The target is ribosome-associated translation inhibitor RaiA from Nitrospirales.

Target sequence: MDEQSLDVKIESRNVGMTPRWKAEIGRRTEALQTDTIRIIHARVTLTKNAHHKKGADNAEALVVVTLPRRRTVTARKESKTFEEAIRSAFQAIEHELEKIEEKRLARNAKAIAKKTEKAMLLTAV

Starting nanobody, numbered sequentially along the chain: QVQLQESGGGLVQPGGSLRLSCAASGRSISRMTASWFRQAPGKEREFVATAGWLIEEAFYADSVQGRFTVSRDNAKNTVYLQMNSLKPEDTAVYYCAIDERVSIGKFIRYWGQGTQVTVSS

Predicted starting complex, target first:
């Protein structure tokens, strides 16, 4: 029997971890799961890039999502706040997962059509 | 639509315990993320705890870590918040929130009406 589970690893660098950020990351990660998209693992790294950049956009979120068969989807965004960086990185992940979902639905439709055509040929007089 | 009703609030002495319930109706919440928030008078609403439906680990605000436990009972379509070792600073209206996914990564958040918790000697 398959049990659904999702492993989420959240870490920070050069910035203190805020429980609200952890909860938001968890919530957004769960929202990626659908009937057609299964998420096995997510790793989120929040980094303050103060020693490498000047200016306001130094809050970085790196999101790496792992699907079955060793497929990964990754997004890295920088913003003025970690809240915005998290939102932007997850939006990029969402767009990539939407593409994967569309391809799977198209393949399923094509496979059904091919089976129907084969069945019709086998029953022709 | 999901409708939420919190209950179990009340007046309690410091060090006491309360168990809050958030009963959902209209739709099953078994595949929805559940969260608790609280708001003290004159303050902004703050995060308390989150229970996922897929992620086993619950997440808590630092101020309640080790004292509060969030749980769910999907058969009763209900989320709980067990609050132990209560302190005067825990005094607030407690709100339940449920996130319904409408597409990949997009959700609508439903809020309950809140239940008052008062911790006073």
């Amino acid at each position: 029997m398959d049990e659904q589970s999702l492993d989420v690893k959240i870490e920070s660098r050069n910035v203190g971890m805020t429980p609200r950020w952890k909860a938001e990351i968890g919530r957004r990660t769960e929202a990626l799961q659908t009937d057609t998209i299964r998420i096995i693992h997510a790793r989120v790294t929040l980094t303050k890039n103060a020693h490498h950049k000047k200016g306001a956009d130094n809050a970085e979120a790196l999101v790496v999502v792992t699907l079955p068969r060793r497929r990964t989807v990754t997004a890295r965004k920088e913003s003025k706040t970690f809240e915005e960086a998290i939102r932007s990185a997850f939006q990029a992940i969402e767009h990539e997962l939407e593409k994967i979902e569309e391809k799977r639905l198209a393949r399923n439709a094509k496979a059904i059509a091919k089976k129907t055509e084969k069945a019709m040929l086998l029953t022709a007089v | 639509q999901v409708q939420l009703q919190e209950s179990g609030g009340g007046l309690v002495q410091p060090g006491g315990s309360l168990r809050l319930s958030c009963a959902a109706s209209g739709r099953s919440i078994s595949r929805m993320t559940a969260s608790w928030f609280r708001q003290a008078p004159g303050k902004e609403r703050e995060f308390v705890a989150t229970a996922g439906w897929l992620i086993e680990e619950a997440f808590y605000a630092d101020s309640v870590q080790g004292r509060f436990t969030v749980s769910r009972d999907n058969a009763k379509n209900t989320v709980y918040l067990q609050m132990n070792s209560l302190k005067p600073e825990d005094t607030a209206v407690y709100y339940c929130a449920i996130d319904e996914r409408v597409s990949i990564g997009k959700f609508i958040r439903y809020w309950g009406q809140g239940t008052q918790v008062t911790v006073s000697s």

All structures and changes in binding described here come from computation, not from experiment.

The first step makes the replacement T33I in the binder's CDR1, and it underperforms the starting design in silico. T33 hydrogen-bonds to target E30, whereas I33 cannot be placed reliably in the model. Isoleucine has no hydroxyl, so losing that bond is a likely cause. The starting design remains the template, the best design so far and the one on which each step builds.

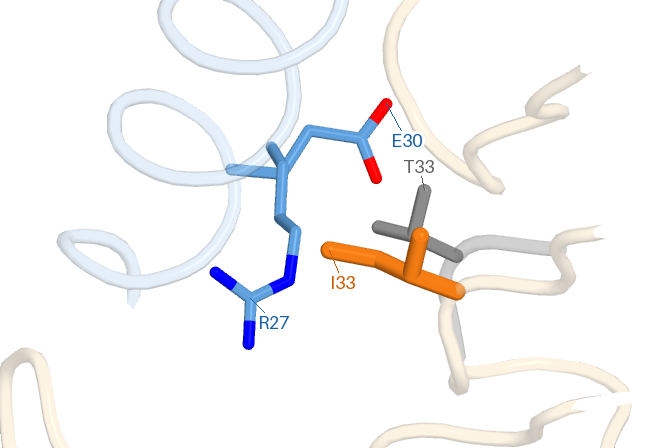
T33I beside target R27 and E30, with the old side chain in gray, the new one in orange and target residues in blue. Throughout, dashed lines are the polar contacts of just the one model drawn; only those that persist from model to model count as bonds in the text.

Next comes D99N in CDR3, which underperforms by a wide margin in silico. D99 forms a salt bridge with target R27, while the modelled position of N99 is uncertain. Asparagine is nearly the same shape as aspartate but neutral, which suggests that the negative charge matters here. D99 stays.

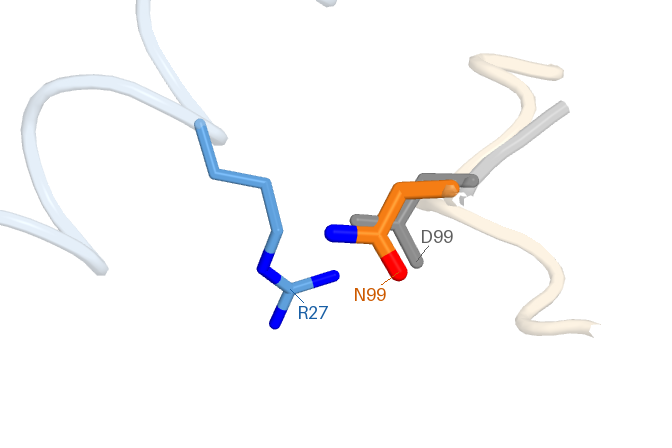
D99N near target R27, with the variant laid onto the earlier design's pose.

With E56Y in CDR2, the design ties with the template in silico. E56 has no consistent partner on the target. Y56 rests against target S5, and binder T50 gains contact with target A23, but these additions bring no clear predicted benefit and the replacement is not kept.

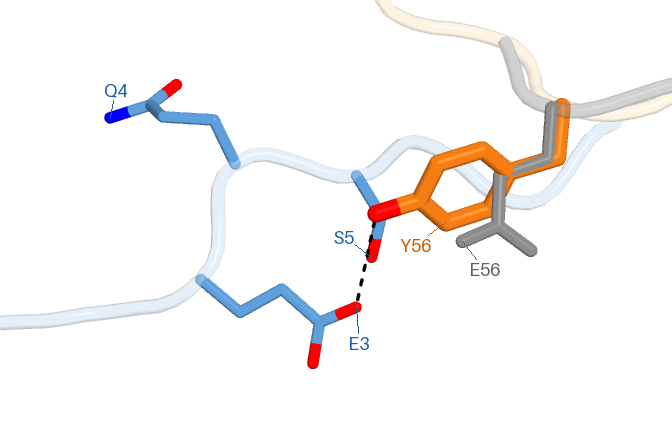
E56Y with target E3, Q4 and S5.

The neighboring CDR2 replacement, E57Q, outperforms the template in silico. Neither residue makes steady contact with the target, so direct contacts do not explain the gain. One possibility is that removing a negative charge eases repulsion from the target's acidic N-terminal stretch. The Q57 design becomes the template.

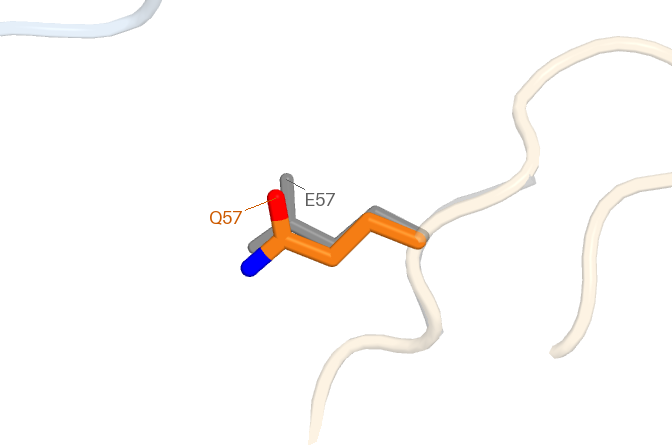
E57Q, with no target residue close enough to be drawn.

Combining T33N in CDR1 with E56L in CDR2 leaves performance about level in silico. N33 keeps the hydrogen bond to target E30 and also lies against R27, while L56 touches target S5 as E56 does in the current template. Binder T50 gains contact with A23, but binder D99 and R109 stop packing against R27. Set beside T33I, this fits a need for a hydrogen-bonding side chain at position 33. Neither replacement is carried forward.

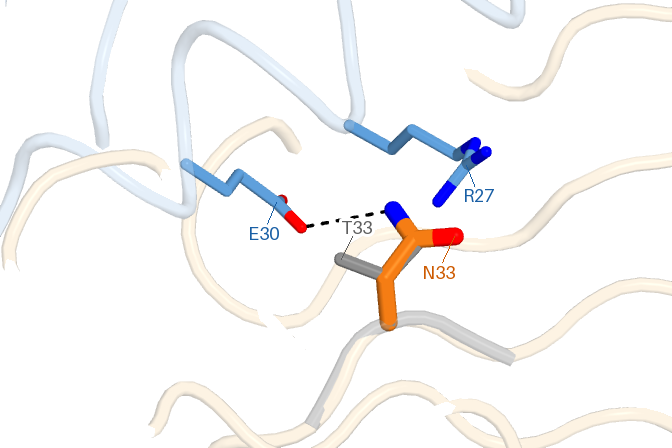
T33N with target R27 and E30.

L54F, in CDR2, underperforms in silico. L54 nestles against target L6, E30 and Q33, and its backbone hydrogen-bonds to E30 and to the backbone of L6. F54 keeps all of this and reaches target Q4 and I39 as well. Binder I55 also gains contact with T29, and Q57 bonds to the backbone of V8. The contacts do not account for the decline, a reminder that a larger interface need not be a better one. The template keeps L54.

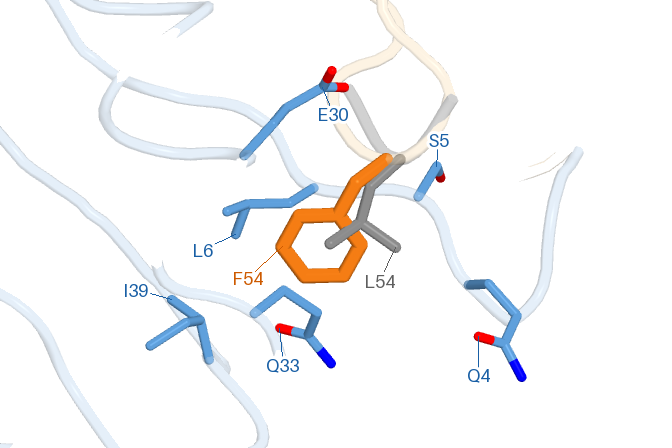
L54F among target Q4, S5, L6, E30, Q33 and I39.

The following step pairs D99E with R101D in CDR3, and the result underperforms the template in silico. E99 retains the salt bridge to target R27 but not the packing against it. R101 lies along target A31 and T34 and bonds to the backbone of Q33; of these, D101 keeps only A31, while adding its own salt bridge to R27. Elsewhere, binder F59 gains target G26, but I104 loses T34, F107 loses A31 and K106 loses its salt bridge to E94. The new charge pair may not repay a looser CDR3, and both replacements are dropped.

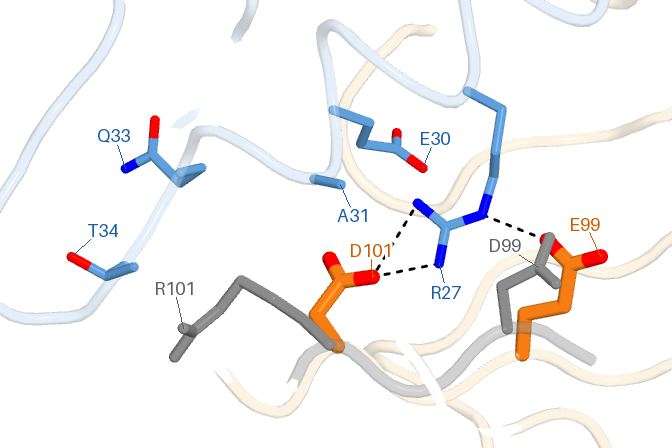
D99E and R101D with target R27, E30, A31, Q33 and T34.

W53N and L54Q, made together in CDR2, underperform in silico. The backbone hydrogen bonds survive, Q54 adds a bond to target Q33, and binder R101 now rests on Q33. However, W53's packing against E30 and Q33 disappears, as does L54's against those residues and L6. Binder R31 also loses target D35, and F107 loses A31. This patch seems to prefer nonpolar bulk to amides, although the two effects cannot be separated. The template is unchanged.

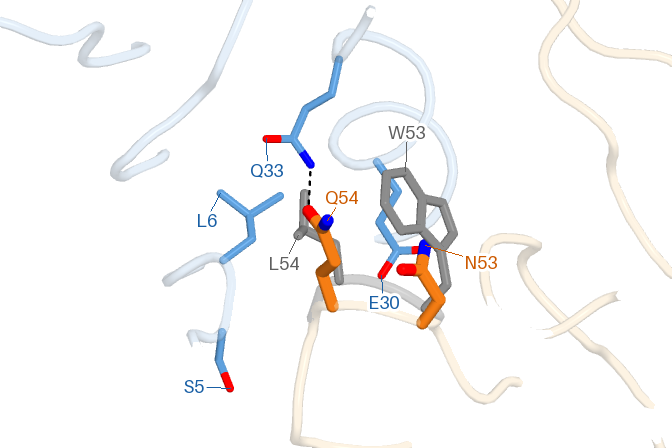
W53N and L54Q with target S5, L6, E30 and Q33.

In CDR1, R31S performs much like the template in silico. R31 forms a salt bridge with target D35, and the short serine finds no lasting contact. That bridge therefore appears dispensable, as is common for charge pairs exposed to water. With no gain from the change, R31 stays.

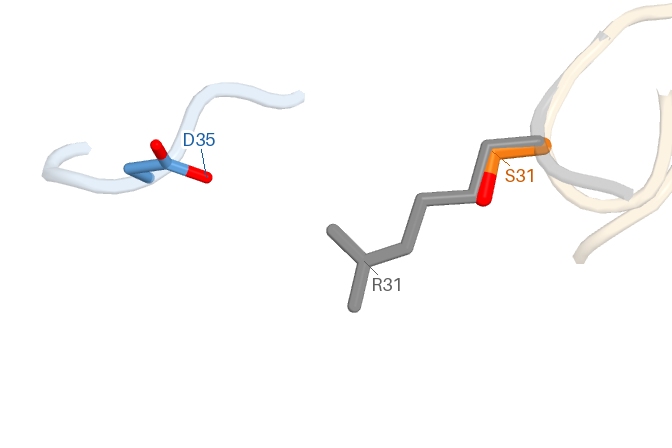
R31S with target D35.

A step carrying I55L and F59Y, both in CDR2, underperforms in silico. L55 touches the same target residues as I55, namely L6, V8, G26 and E30, and keeps its backbone bond to E30. Y59 holds on to target K22 and A23 but loses the contact F59 makes with I10, and binder E56 ends up near the like-charged target D7. Poorer nonpolar fit or repulsion could be responsible, and neither replacement can be singled out. Both are discarded.

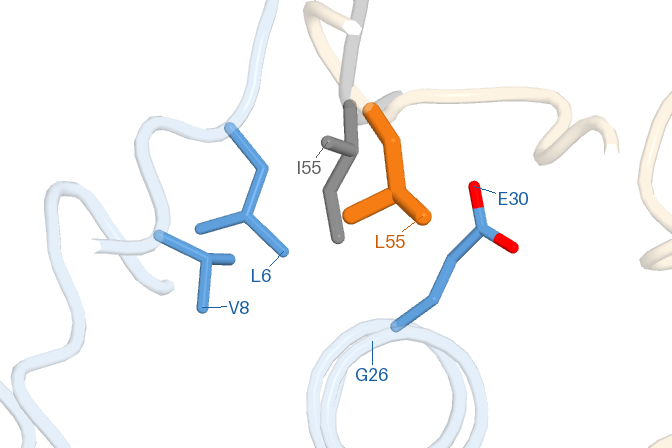
I55L with target L6, V8, G26 and E30.

Tried alone, D99E underperforms heavily in silico. E99 still touches target R27 but forms no salt bridge, while binder F107 loses its packing against A31 and R109 its packing against R27. Together with D99N, this suggests that the position needs both the charge and the short reach of aspartate. The milder decline alongside R101D, where R27 still has salt bridges, fits that reading. The template retains D99.

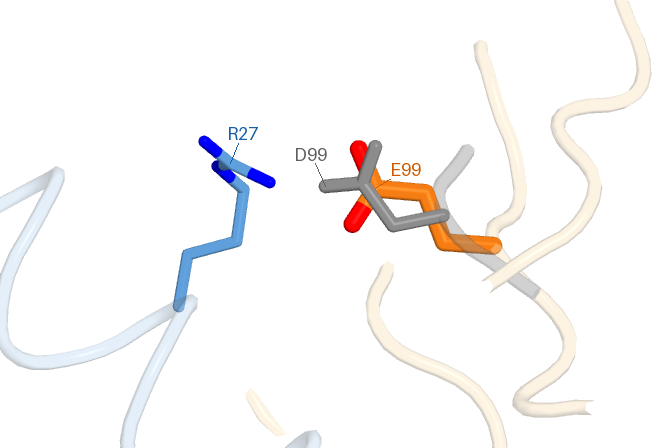
D99E with target R27.

The CDR3 replacements R101P and I104L together roughly match the template in silico. P101 gives up the arginine's contacts with target A31, Q33 and T34. L104 occupies much the same site as I104, against target L32, T34, E94, L97 and E98, trading E101 for I37. Binder T50 gains contact with A23, and R31 loses its bridge to D35. Either both changes are tolerated or one offsets the other, and neither is adopted.

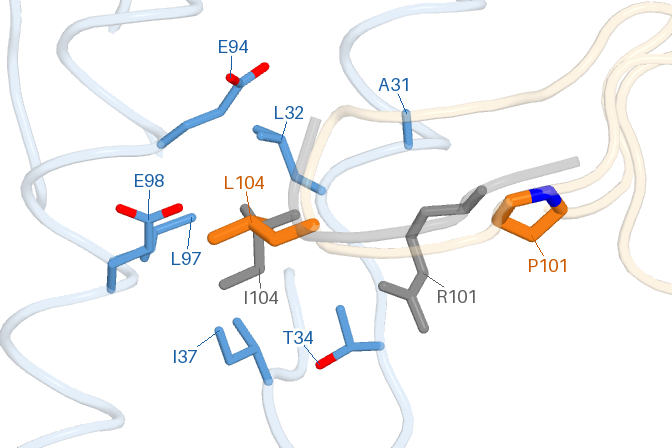
R101P and I104L with target A31, L32, T34, I37, E94, L97 and E98.

When T50R and G52N enter CDR2, the design underperforms by a large margin in silico. T50 only grazes target A23, as G52 does E30. R50 bonds to the backbone of A23 and presses against A23 and R27, bringing two positive charges together, while N52 lies against E30. Binder R31 and K106 lose their salt bridges, and F107 loses A31. Repulsion and crowding are both plausible causes, and the small residues stay.

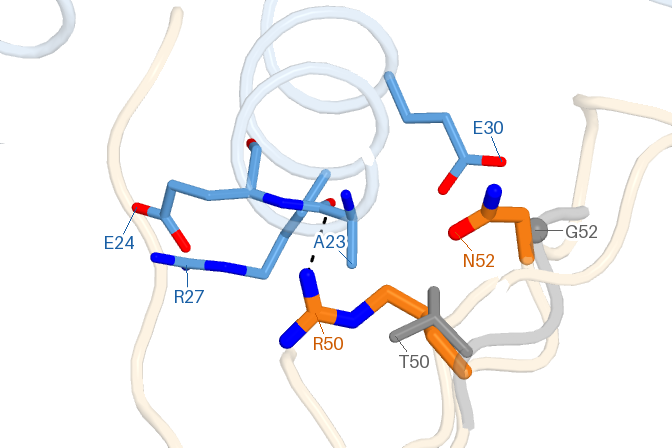
T50R and G52N with target A23, E24, R27 and E30.

E56Y returns, now on the template containing Q57, and outperforms it in silico. Here E56 rests against target S5, whereas Y56 only brushes Q4 and L6. Binder T50 gains contact with A23, and I55 with T29. The tyrosine's light contacts explain little, so the benefit may come from shedding another negative charge or from a better-seated loop. The same replacement makes no clear difference beside E57, which shows how an outcome can depend on a neighbor. Y56 joins the template.

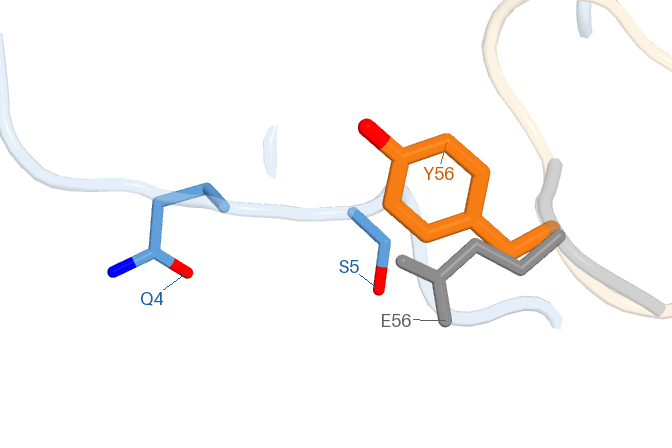
E56Y with target Q4 and S5.

A58K in CDR2 is combined with F107Q in CDR3, and the pair outperforms the template in silico. Neither A58 nor K58 settles against the target. Q107 preserves the packing of F107 against target R27 and A31 and adds a hydrogen bond to R27, while binder R109 stops packing against R27. The new bond is an attractive explanation, but lysine could also help through its charge, and no variant separates them. Both are carried forward.

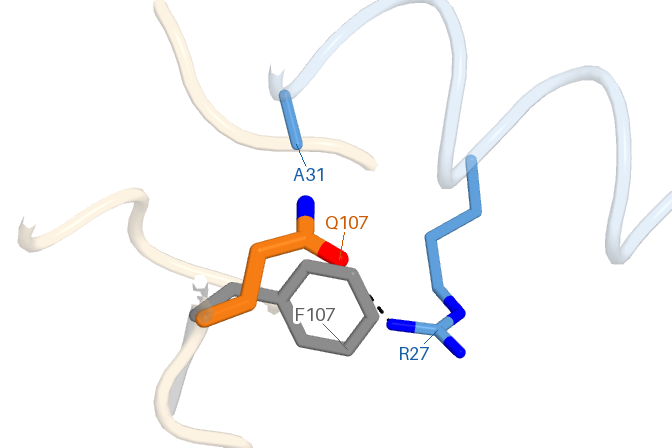
F107Q with target R27 and A31.

The best design overall thus carries E56Y, E57Q, A58K and F107Q. It far outperforms the starting nanobody in silico, and its interface is predicted with confidence.

Final sequence: QVQLQESGGGLVQPGGSLRLSCAASGRSISRMTASWFRQAPGKEREFVATAGWLIYQKFYADSVQGRFTVSRDNAKNTVYLQMNSLKPEDTAVYYCAIDERVSIGKQIRYWGQGTQVTVSS

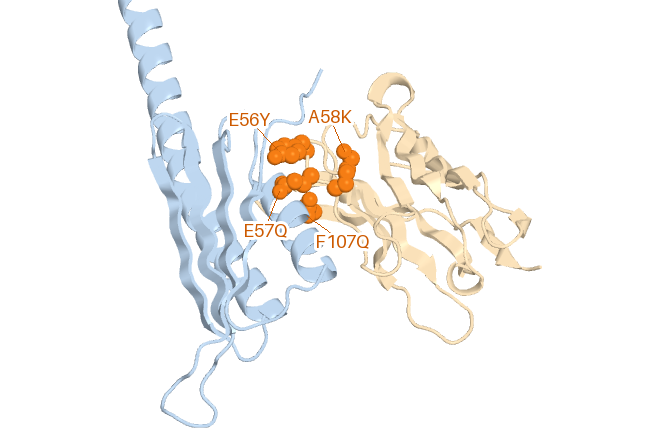
The whole final complex, with the target in pale blue, the binder in pale orange and the side chains that differ from the start as orange spheres.

The predictions favor a binder that meets target R27 and E30 with well-matched polar groups: aspartate at 99, a hydrogen-bond donor at 33 and, tested only alongside K58, glutamine at 107. Both alternatives to D99 fare badly, although the final model shows it packing against R27 without a salt bridge.

Around this center, the favored design supplies nonpolar side chains. Binder W53, L54 and I55 cover the patch around target L6, E30 and Q33 while their backbones bond to E30, and F59 lies against I10, K22 and A23. In CDR3, an aliphatic residue at 104 sits against target L32 and L97, and the backbone of G105 pairs with that of A31.

Near the target's acidic N-terminus, the predictions prefer neutral, hydrogen-bonding residues to glutamate at 56 and 57. In the final model, Y56 and Q57 both bond to target D7, and to the backbones of L6 and V8 respectively. Position 31 appears more forgiving. The predictions weigh against isoleucine at 33, phenylalanine at 54, paired amides at 53 and 54, the seemingly mild combination of I55L and F59Y, and enlarging 50 and 52 together in a way that puts a positive charge beside target R27.